Student: The target is a bacterial response regulatory domain-containing protein: MPCQSILIVEDDAGISETLRLILETEGFTVFSAANGKEGLDILPTIPSPCLILLDLMMPVMDGWAFAEAIDKNAVLATIPIVVVTAFSEKATTLKKANAVIKKPFDIDALMNLVRQYCGRM

The starting binder is: SRIWRELRRLFVSFFAVLFLRFKGNSPVRARIREIFDRFKEFYQAGSDDRDFLERLVERIREVIRKTGDPKIAREFERFERRFYRVLQ

In silico complex, binder last:
């Protein structure tokens, strides 16, 4: 059974809502967190996502700190992370990232990566 | 239909460009948010009202014109051309 849930960790509500609309149009269930702390808090309360879309530059807890915390949990560490950032050069410092998408994102490129990590029925 | 799915994707993509360009609590961002909220209502209703989408394009054009920002104006021109091409 293919995974249908995606977690977005992004502090800009406008960007987060645009990502949600794209993904929901494609049939995914979407959960959102406004920073890394919220992301960590919500993860045990939702179905395990097949993909995390992660911004790096966020208040409270940034994407690097979030990814580090995820990596310390053996179950959560299996979840693929795609970084969505305005600063793609800084994303190379995040070794856990499975891929990087530059903002503003190309919808086709985003959906190709999403389908790659979330599979199909 | 495929046309309306394409139009919805086109608008969502362009709103992402706008939100990235106009951050913070500026009057411009507030206007963009108002337009985006009208678009979300259209999307959630499953509407295919062409006149509604044309009115949203005009509202976006007016917001962008007032900014005087040539980079976003070029992005809007590309968006507008694709919008009308899809509708043809």
């Amino acid at each position: 059974m293919p995974c249908q849930s995606i977690l977005i960790v992004e502090d800009d509500a406008g960007i987060s809502e645009t990502l949600r609309l794209i993904l929901e149009t494609e049939g995914f269930t979407v959960f959102s967190a406004a920073n890394g702390k919220e992301g960590l808090d919500i993860l045990p309360t939702i179905p395990s996502p097949c993909l995390i879309l992660l911004d790096l530059m966020m208040p409270v807890m940034d994407g690097w700190a979030f990814a580090e915390a995820i990596d310390k949990n053996a179950v959560l560490a299996t979840i693929p992370i795609v970084v969505v950032t305005a600063f793609s050069e800084k994303a190379t410092t995040l070794k856990k990232a499975n891929a990087v998408i530059k903002k503003p994102f190309d919808i086709d490129a985003l959906m190709n990566l999403v389908r790659q990590y979330c599979g199909r029925m | 239909s495929r046309i309306w799915r394409e139009l919805r994707r086109l608008f969502v993509s362009f709103f992402a460009v706008l939100f990235l360009r106009f951050k913070g609590n500026s009057p411009v961002r507030a206007r963009i948010r108002e337009i985006f909220d009208r678009f979300k209502e259209f999307y959630q209703a499953g509407s295919d009202d062409r006149d509604f989408l044309e009115r949203l394009v005009e509202r976006i054009r007016e917001v962008i014109r007032k900014t005087g920002d040539p980079k976003i104006a070029r992005e809007f021109e590309r968006f507008e051309r694709r919008f009308y091409r899809v509708l043809q």

Tutor: All structures and binding effects here are computational predictions, with no experimental measurements behind them.

Student: The first trial combines S13K, F19L, R29H and R33L in the binder. S13 touches the target's I107, F19 lies against its G14, I15 and T18, and R29 and R33 form salt bridges with its D12 and E17. Do these replacements compromise recognition?

Tutor: Yes, predicted recognition is severely compromised, and no reliable bound arrangement emerges. Losing the salt bridges may contribute, but no single replacement can be blamed.

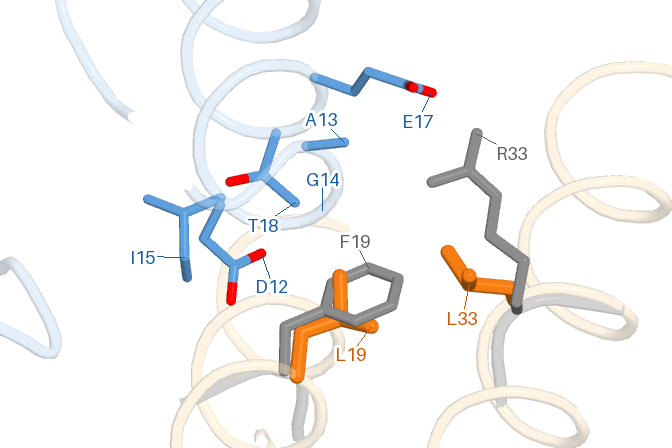
F19L and R33L overlaid on the parent's pose near target residues G14, I15, E17 and T18, with old side chains gray, new ones orange and the target blue. Each close-up shows one of several predicted models, with close polar atoms joined by dashes; the text goes by what most predictions agree on, which may be fewer bonds.

Student: Next come A16R, R29S, R33M and K40P. A16 touches the target's T18 and F105, the arginines pair with its D12 and E17, and K40 reaches its E17 and L21. Would this variant outcompete the parent sequence?

Tutor: No, it is predicted to lose badly, again without a dependable pose. Salt bridges are removed, a charge enters a largely nonpolar site and proline interrupts a helix; any could matter.

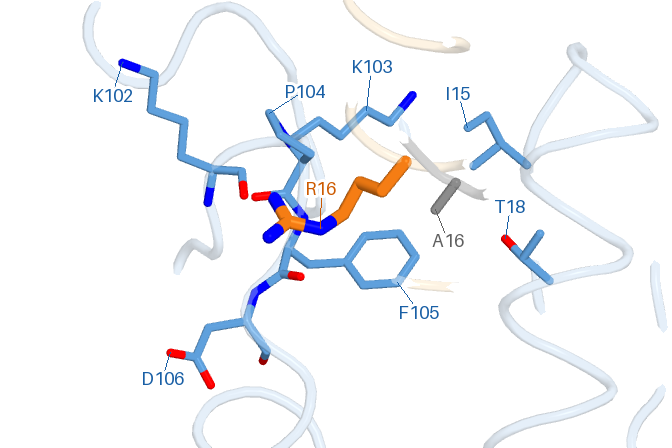
A16R overlaid on the parent's pose near target residues I15, T18 and F105.

Student: S13 rests against the target's I107. Does S13N alone give better affinity?

Tutor: No, predicted affinity is poorer. Asparagine still touches I107, so the contacts leave the decline unexplained.

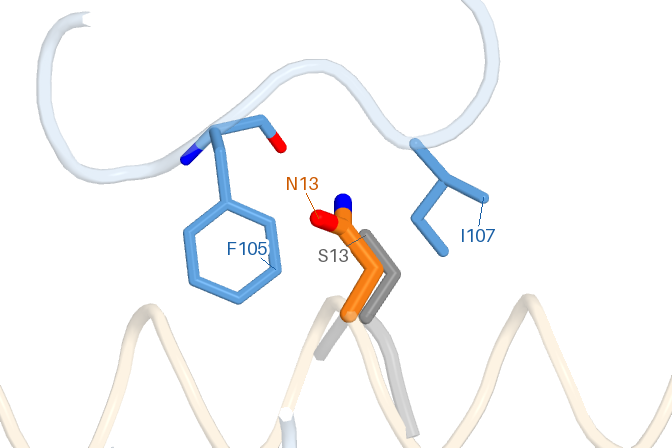
S13N beside target residues F105 and I107.

Student: R29 pairs with the target's D12. Is R29E worth making?

Tutor: Probably not; binding is predicted to fall. Glutamate puts a negative charge beside D12, likely turning attraction into repulsion. A new salt bridge from the binder's K23 to the target's D11 apparently cannot compensate.

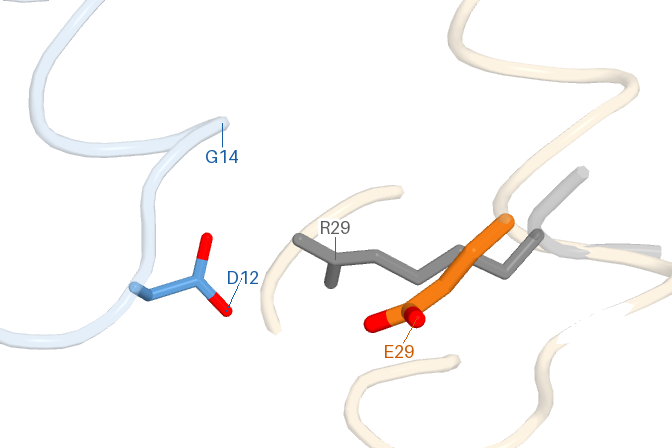
R29E near target residues D12 and G14.

Student: L20 sits against the target's I15, K103 and P104. Compared with the parent sequence, does L20I improve binding?

Tutor: No, modelled binding declines. Isoleucine keeps those partners, but the binder's R9 loses its packing with the target's I107, and F19 with the target's I15. Branching nearer the backbone may disturb the helix's fit.

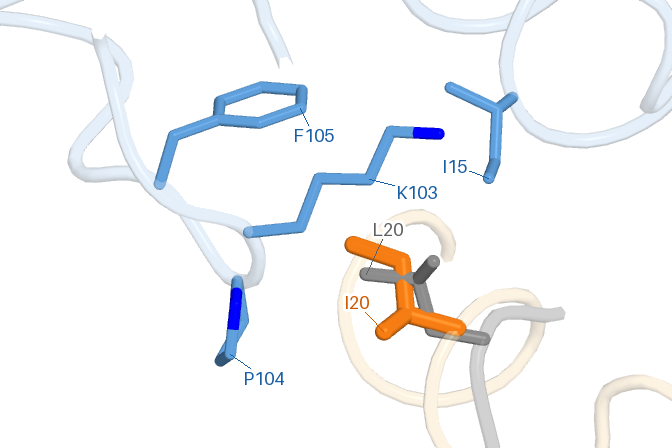
L20I among target residues I15, K103 and P104.

Student: Now take R9Y, S13N, A16L and R29Y. R9 pairs with the target's E26 and D108, touches its I107 and lies near its positive R115. S13 meets the target's I107, A16 its T18 and F105, and R29 its D12. Is this variant predicted to bind more strongly?

Tutor: Yes, it appears to bind much more strongly, and becomes the parent sequence. Y9 lies against the target's I107 and D108, N13 hydrogen-bonds to the I107 backbone, and L16 additionally reaches I15. Y29 hydrogen-bonds to the target's D12 and G14 backbone. Fuller packing and new hydrogen bonds plausibly outweigh the lost salt bridges, though the credit belongs to the group. S13N was unfavorable alone, so it is either helped by its companions or carried by them.

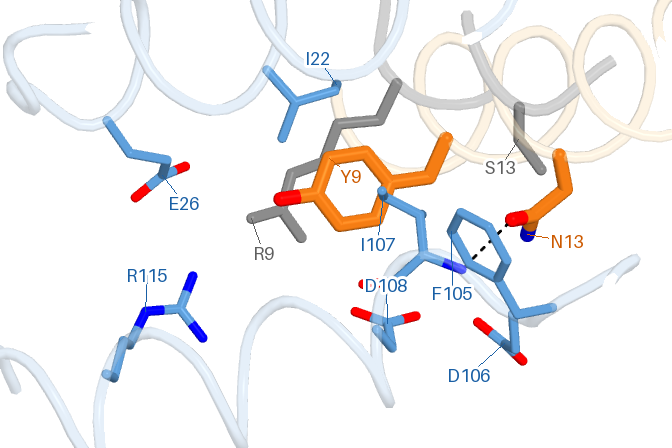
R9Y and S13N near target residues E26, I107, D108 and R115.

Student: Consider Y9F, L16F, R33E and Y43F. Y9 touches the target's I107 and D108, L16 its I15, T18 and F105, R33 its E17, and Y43 its L21, I22 and T25. Is recognition compromised?

Tutor: Yes, heavily, the prediction says. F9 shifts toward the target's E26, and F16 toward its K103 and P104. E33 and F43 make no lasting contact, and N13 loses its backbone hydrogen bond. Reversing the charge facing the target's E17 is one suspect among several.

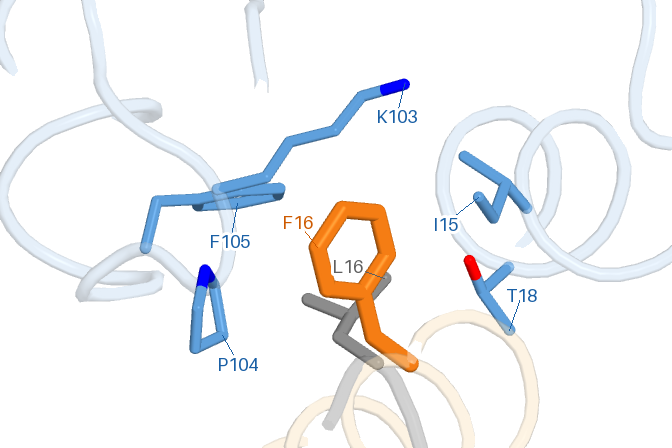
L16F among target residues I15, T18, K103, P104 and F105.

Student: K23, in a binder loop, forms a salt bridge with the target's D11. Would K23R outcompete the parent sequence?

Tutor: Plausibly not; they look evenly matched in the predictions, so lysine stays. Arginine keeps the bridge but also approaches the target's positive K103. Either basic side chain seems adequate.

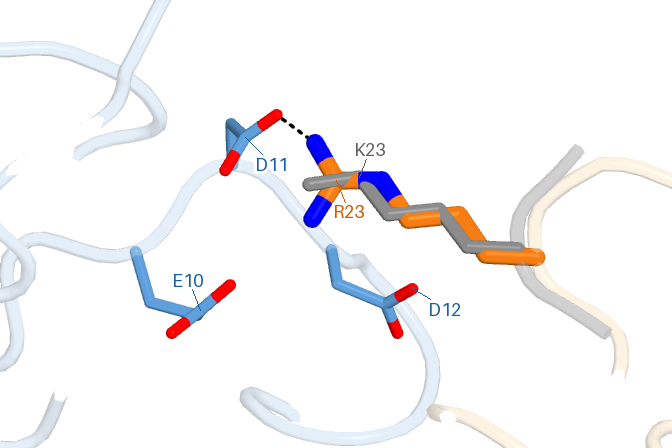
K23R near target residues E10, D11 and D12.

Student: The next trial has V17N, F36L, K40N and Y43N. V17 touches the target's P104, F36 its E17, T18 and L21, K40 its E17 and L21, and Y43 its L21, I22 and T25. Is affinity better?

Tutor: No, computed affinity is poorer. The new side chains only graze the target, and the salt bridge from position 40 is gone. Thinner coverage around the target's L21 is a plausible cause, though the replacements cannot be separated.

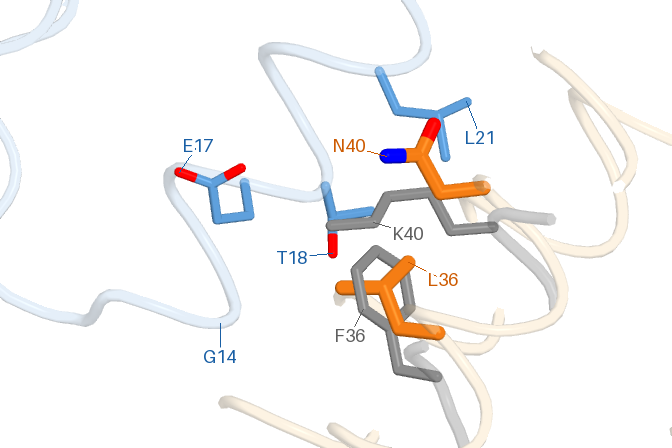
F36L and K40N facing target residues G14, E17, T18 and L21.

Student: What about K23Y, where the lysine pairs with the target's D11? Worth it?

Tutor: Probably not; a large fall in binding is predicted. Tyrosine only brushes the target's D12. Since lysine and arginine perform alike, this acidic loop likely prefers a flexible, positive partner to a neutral ring.

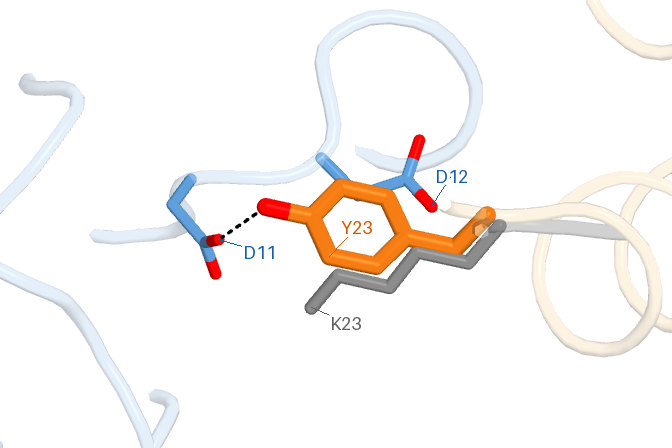
K23Y near target residues D11 and D12.

Student: In this parent sequence, L20 contacts the target's K103 and P104. Does L20K improve binding?

Tutor: No, predicted binding declines. Lysine loses P104 and keeps only K103, itself positive. Together with L20I, this suggests that both leucine's shape and its nonpolar character matter.

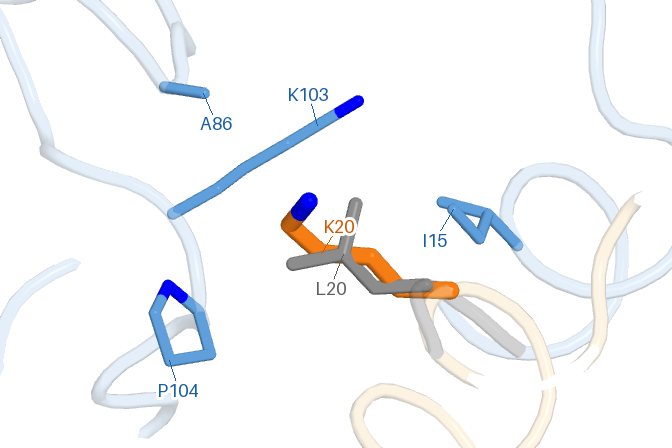
L20K near target residues I15, K103 and P104.

Student: F36 covers the target's E17, T18 and L21. Is F36A predicted to bind more strongly?

Tutor: No, it appears to bind far more weakly. Alanine makes no lasting contact, and the binder's K40 loses its salt bridge to E17. The ring probably supplies packing and helps position its neighbors.

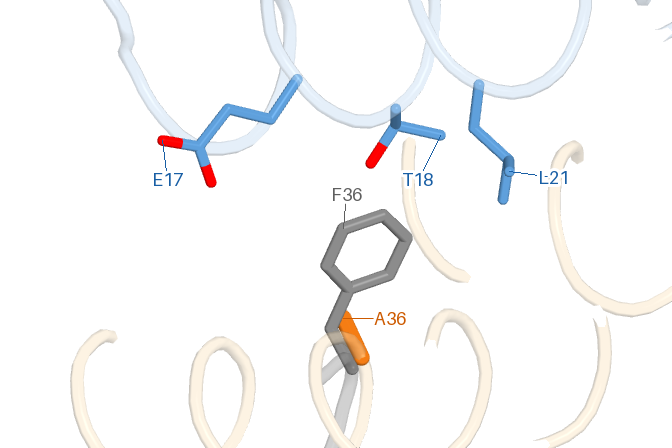
F36A opposite target residues E17, T18 and L21.

Student: Y43 lies against the target's L21, I22 and T25. Does Y43V compromise recognition?

Tutor: No, predicted recognition improves, and this becomes the parent sequence. Valine touches only L21, but on the other helix the binder's R8 now reaches the target's T25, while Y9 meets its M111 and hydrogen-bonds to its R115. A compact, nonpolar side chain may let the binder settle more favorably. The variant containing Y43N fared worse, but carried other replacements.

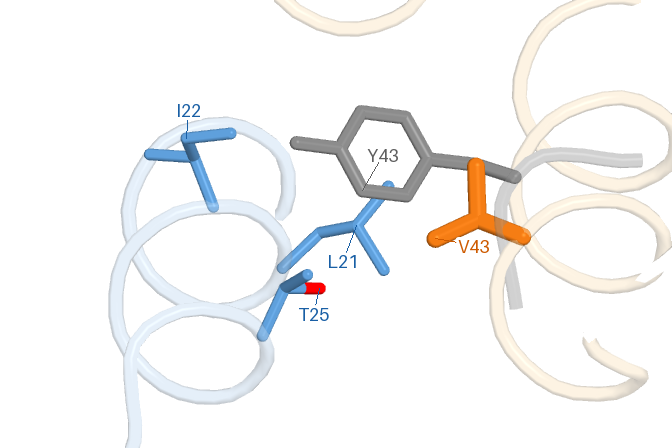
Y43V beside target residues L21, I22 and T25.

Student: Y29 rests on the target's D12 and hydrogen-bonds to it and to the G14 backbone. Would Y29F outcompete the parent sequence?

Tutor: No, it is expected to lose by a wide margin. Phenylalanine merely skims those residues. Only the hydroxyl is removed, so its hydrogen bonds probably anchor the ring.

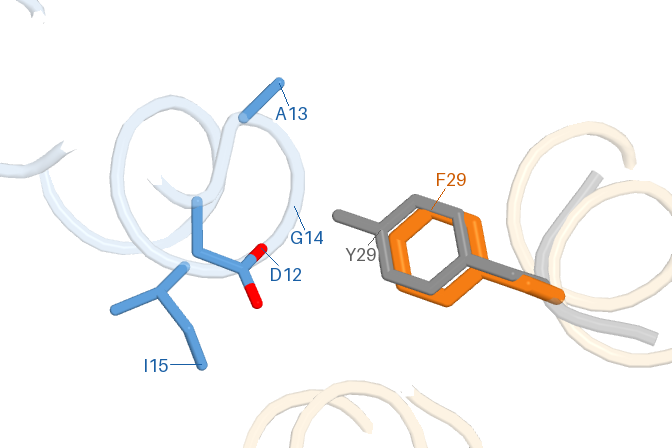
Y29F near target residues D12, A13 and G14.

Student: The binder's F15 makes only glancing contact with the target's T18. Does F15N give better affinity?

Tutor: No, predicted affinity is much poorer. Asparagine has no steady partner on the target, but so small a contact loss hardly explains the result. F15 may support the binder's own fold, and asparagine is a poor helix former.

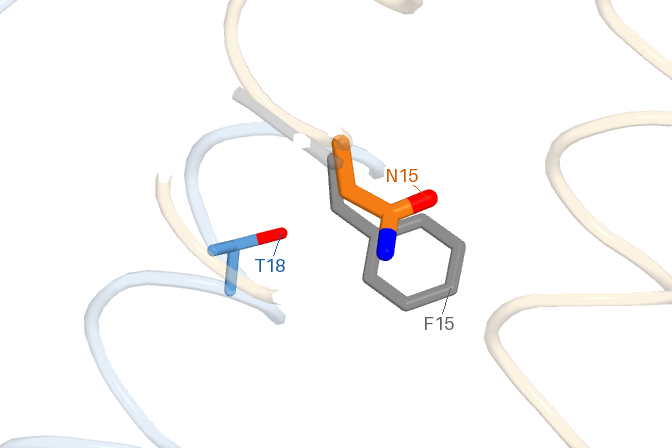
F15N near target residue T18.

Student: D37 sits near the target's E17, and both are negative. Is D37E worthwhile?

Tutor: Not for binding; no change is expected, so aspartate stays. Glutamate keeps the same charge near E17, presumably leaving any repulsion in place.

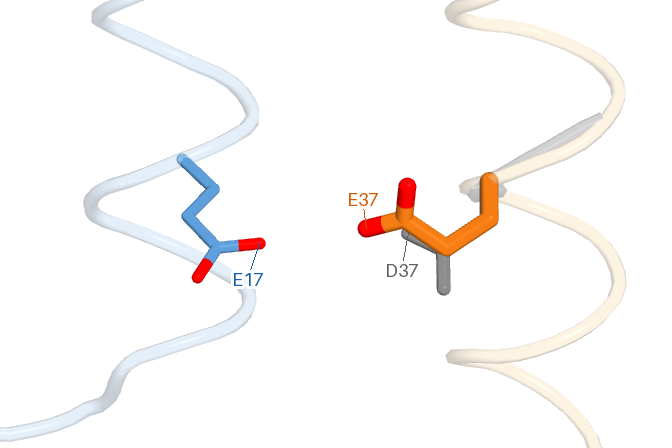
D37E near target residue E17.

Student: In the current parent sequence, K23 just brushes the target's D12. Does K23R improve binding here?

Tutor: No, predicted binding is on a par, and lysine is kept. Arginine forms salt bridges with the target's D11 and D12, but such exposed pairs compete with water and may add little.

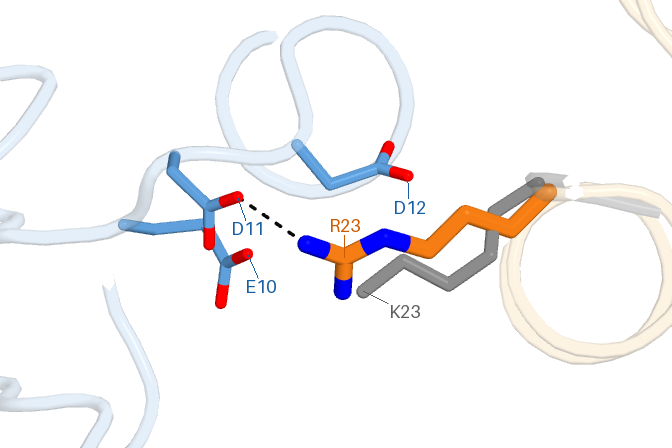
K23R beside target residues E10, D11 and D12.

Student: Which design is best overall?

Tutor: The one carrying R9Y, S13N, A16L, R29Y and Y43V, which is predicted to bind far better than the start, with a confidently modelled interface: SRIWRELRYLFVNFFLVLFLRFKGNSPVYARIREIFDRFKEFVQAGSDDRDFLERLVERIREVIRKTGDPKIAREFERFERRFYRVLQ

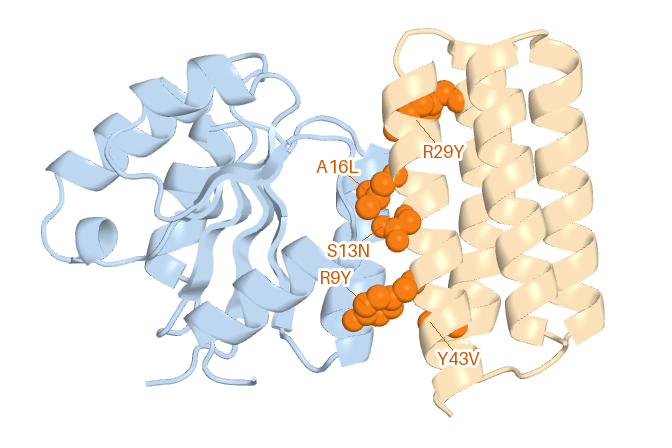
The final complex, with the target pale blue, the binder pale orange and side chains that differ from the start as orange spheres.

Student: So what does this target want from a binder?

Tutor: The predictions favor nonpolar packing bordered by well-placed polar groups. On the binder's first helix, V12 and L16 cover the target's surface around T18, I22, F105 and I107, and L20 meets its K103 and P104. Y9 and N13 add packing and hydrogen bonds around the target's I107, though their support comes from a combined trial.

On the second helix, the predictions favor tyrosine at 29, with its hydroxyl toward the target's D12 and G14, a large ring at 36, and compact valine at 43 against the target's L21. The binder's R33 and K40 complement the target's E17, while loop position 23 suits lysine or arginine.

They disfavor an acid or phenylalanine at 29, isoleucine or lysine at 20, tyrosine at 23 and alanine at 36. They also favor keeping the binder's F15, even though it scarcely meets the target.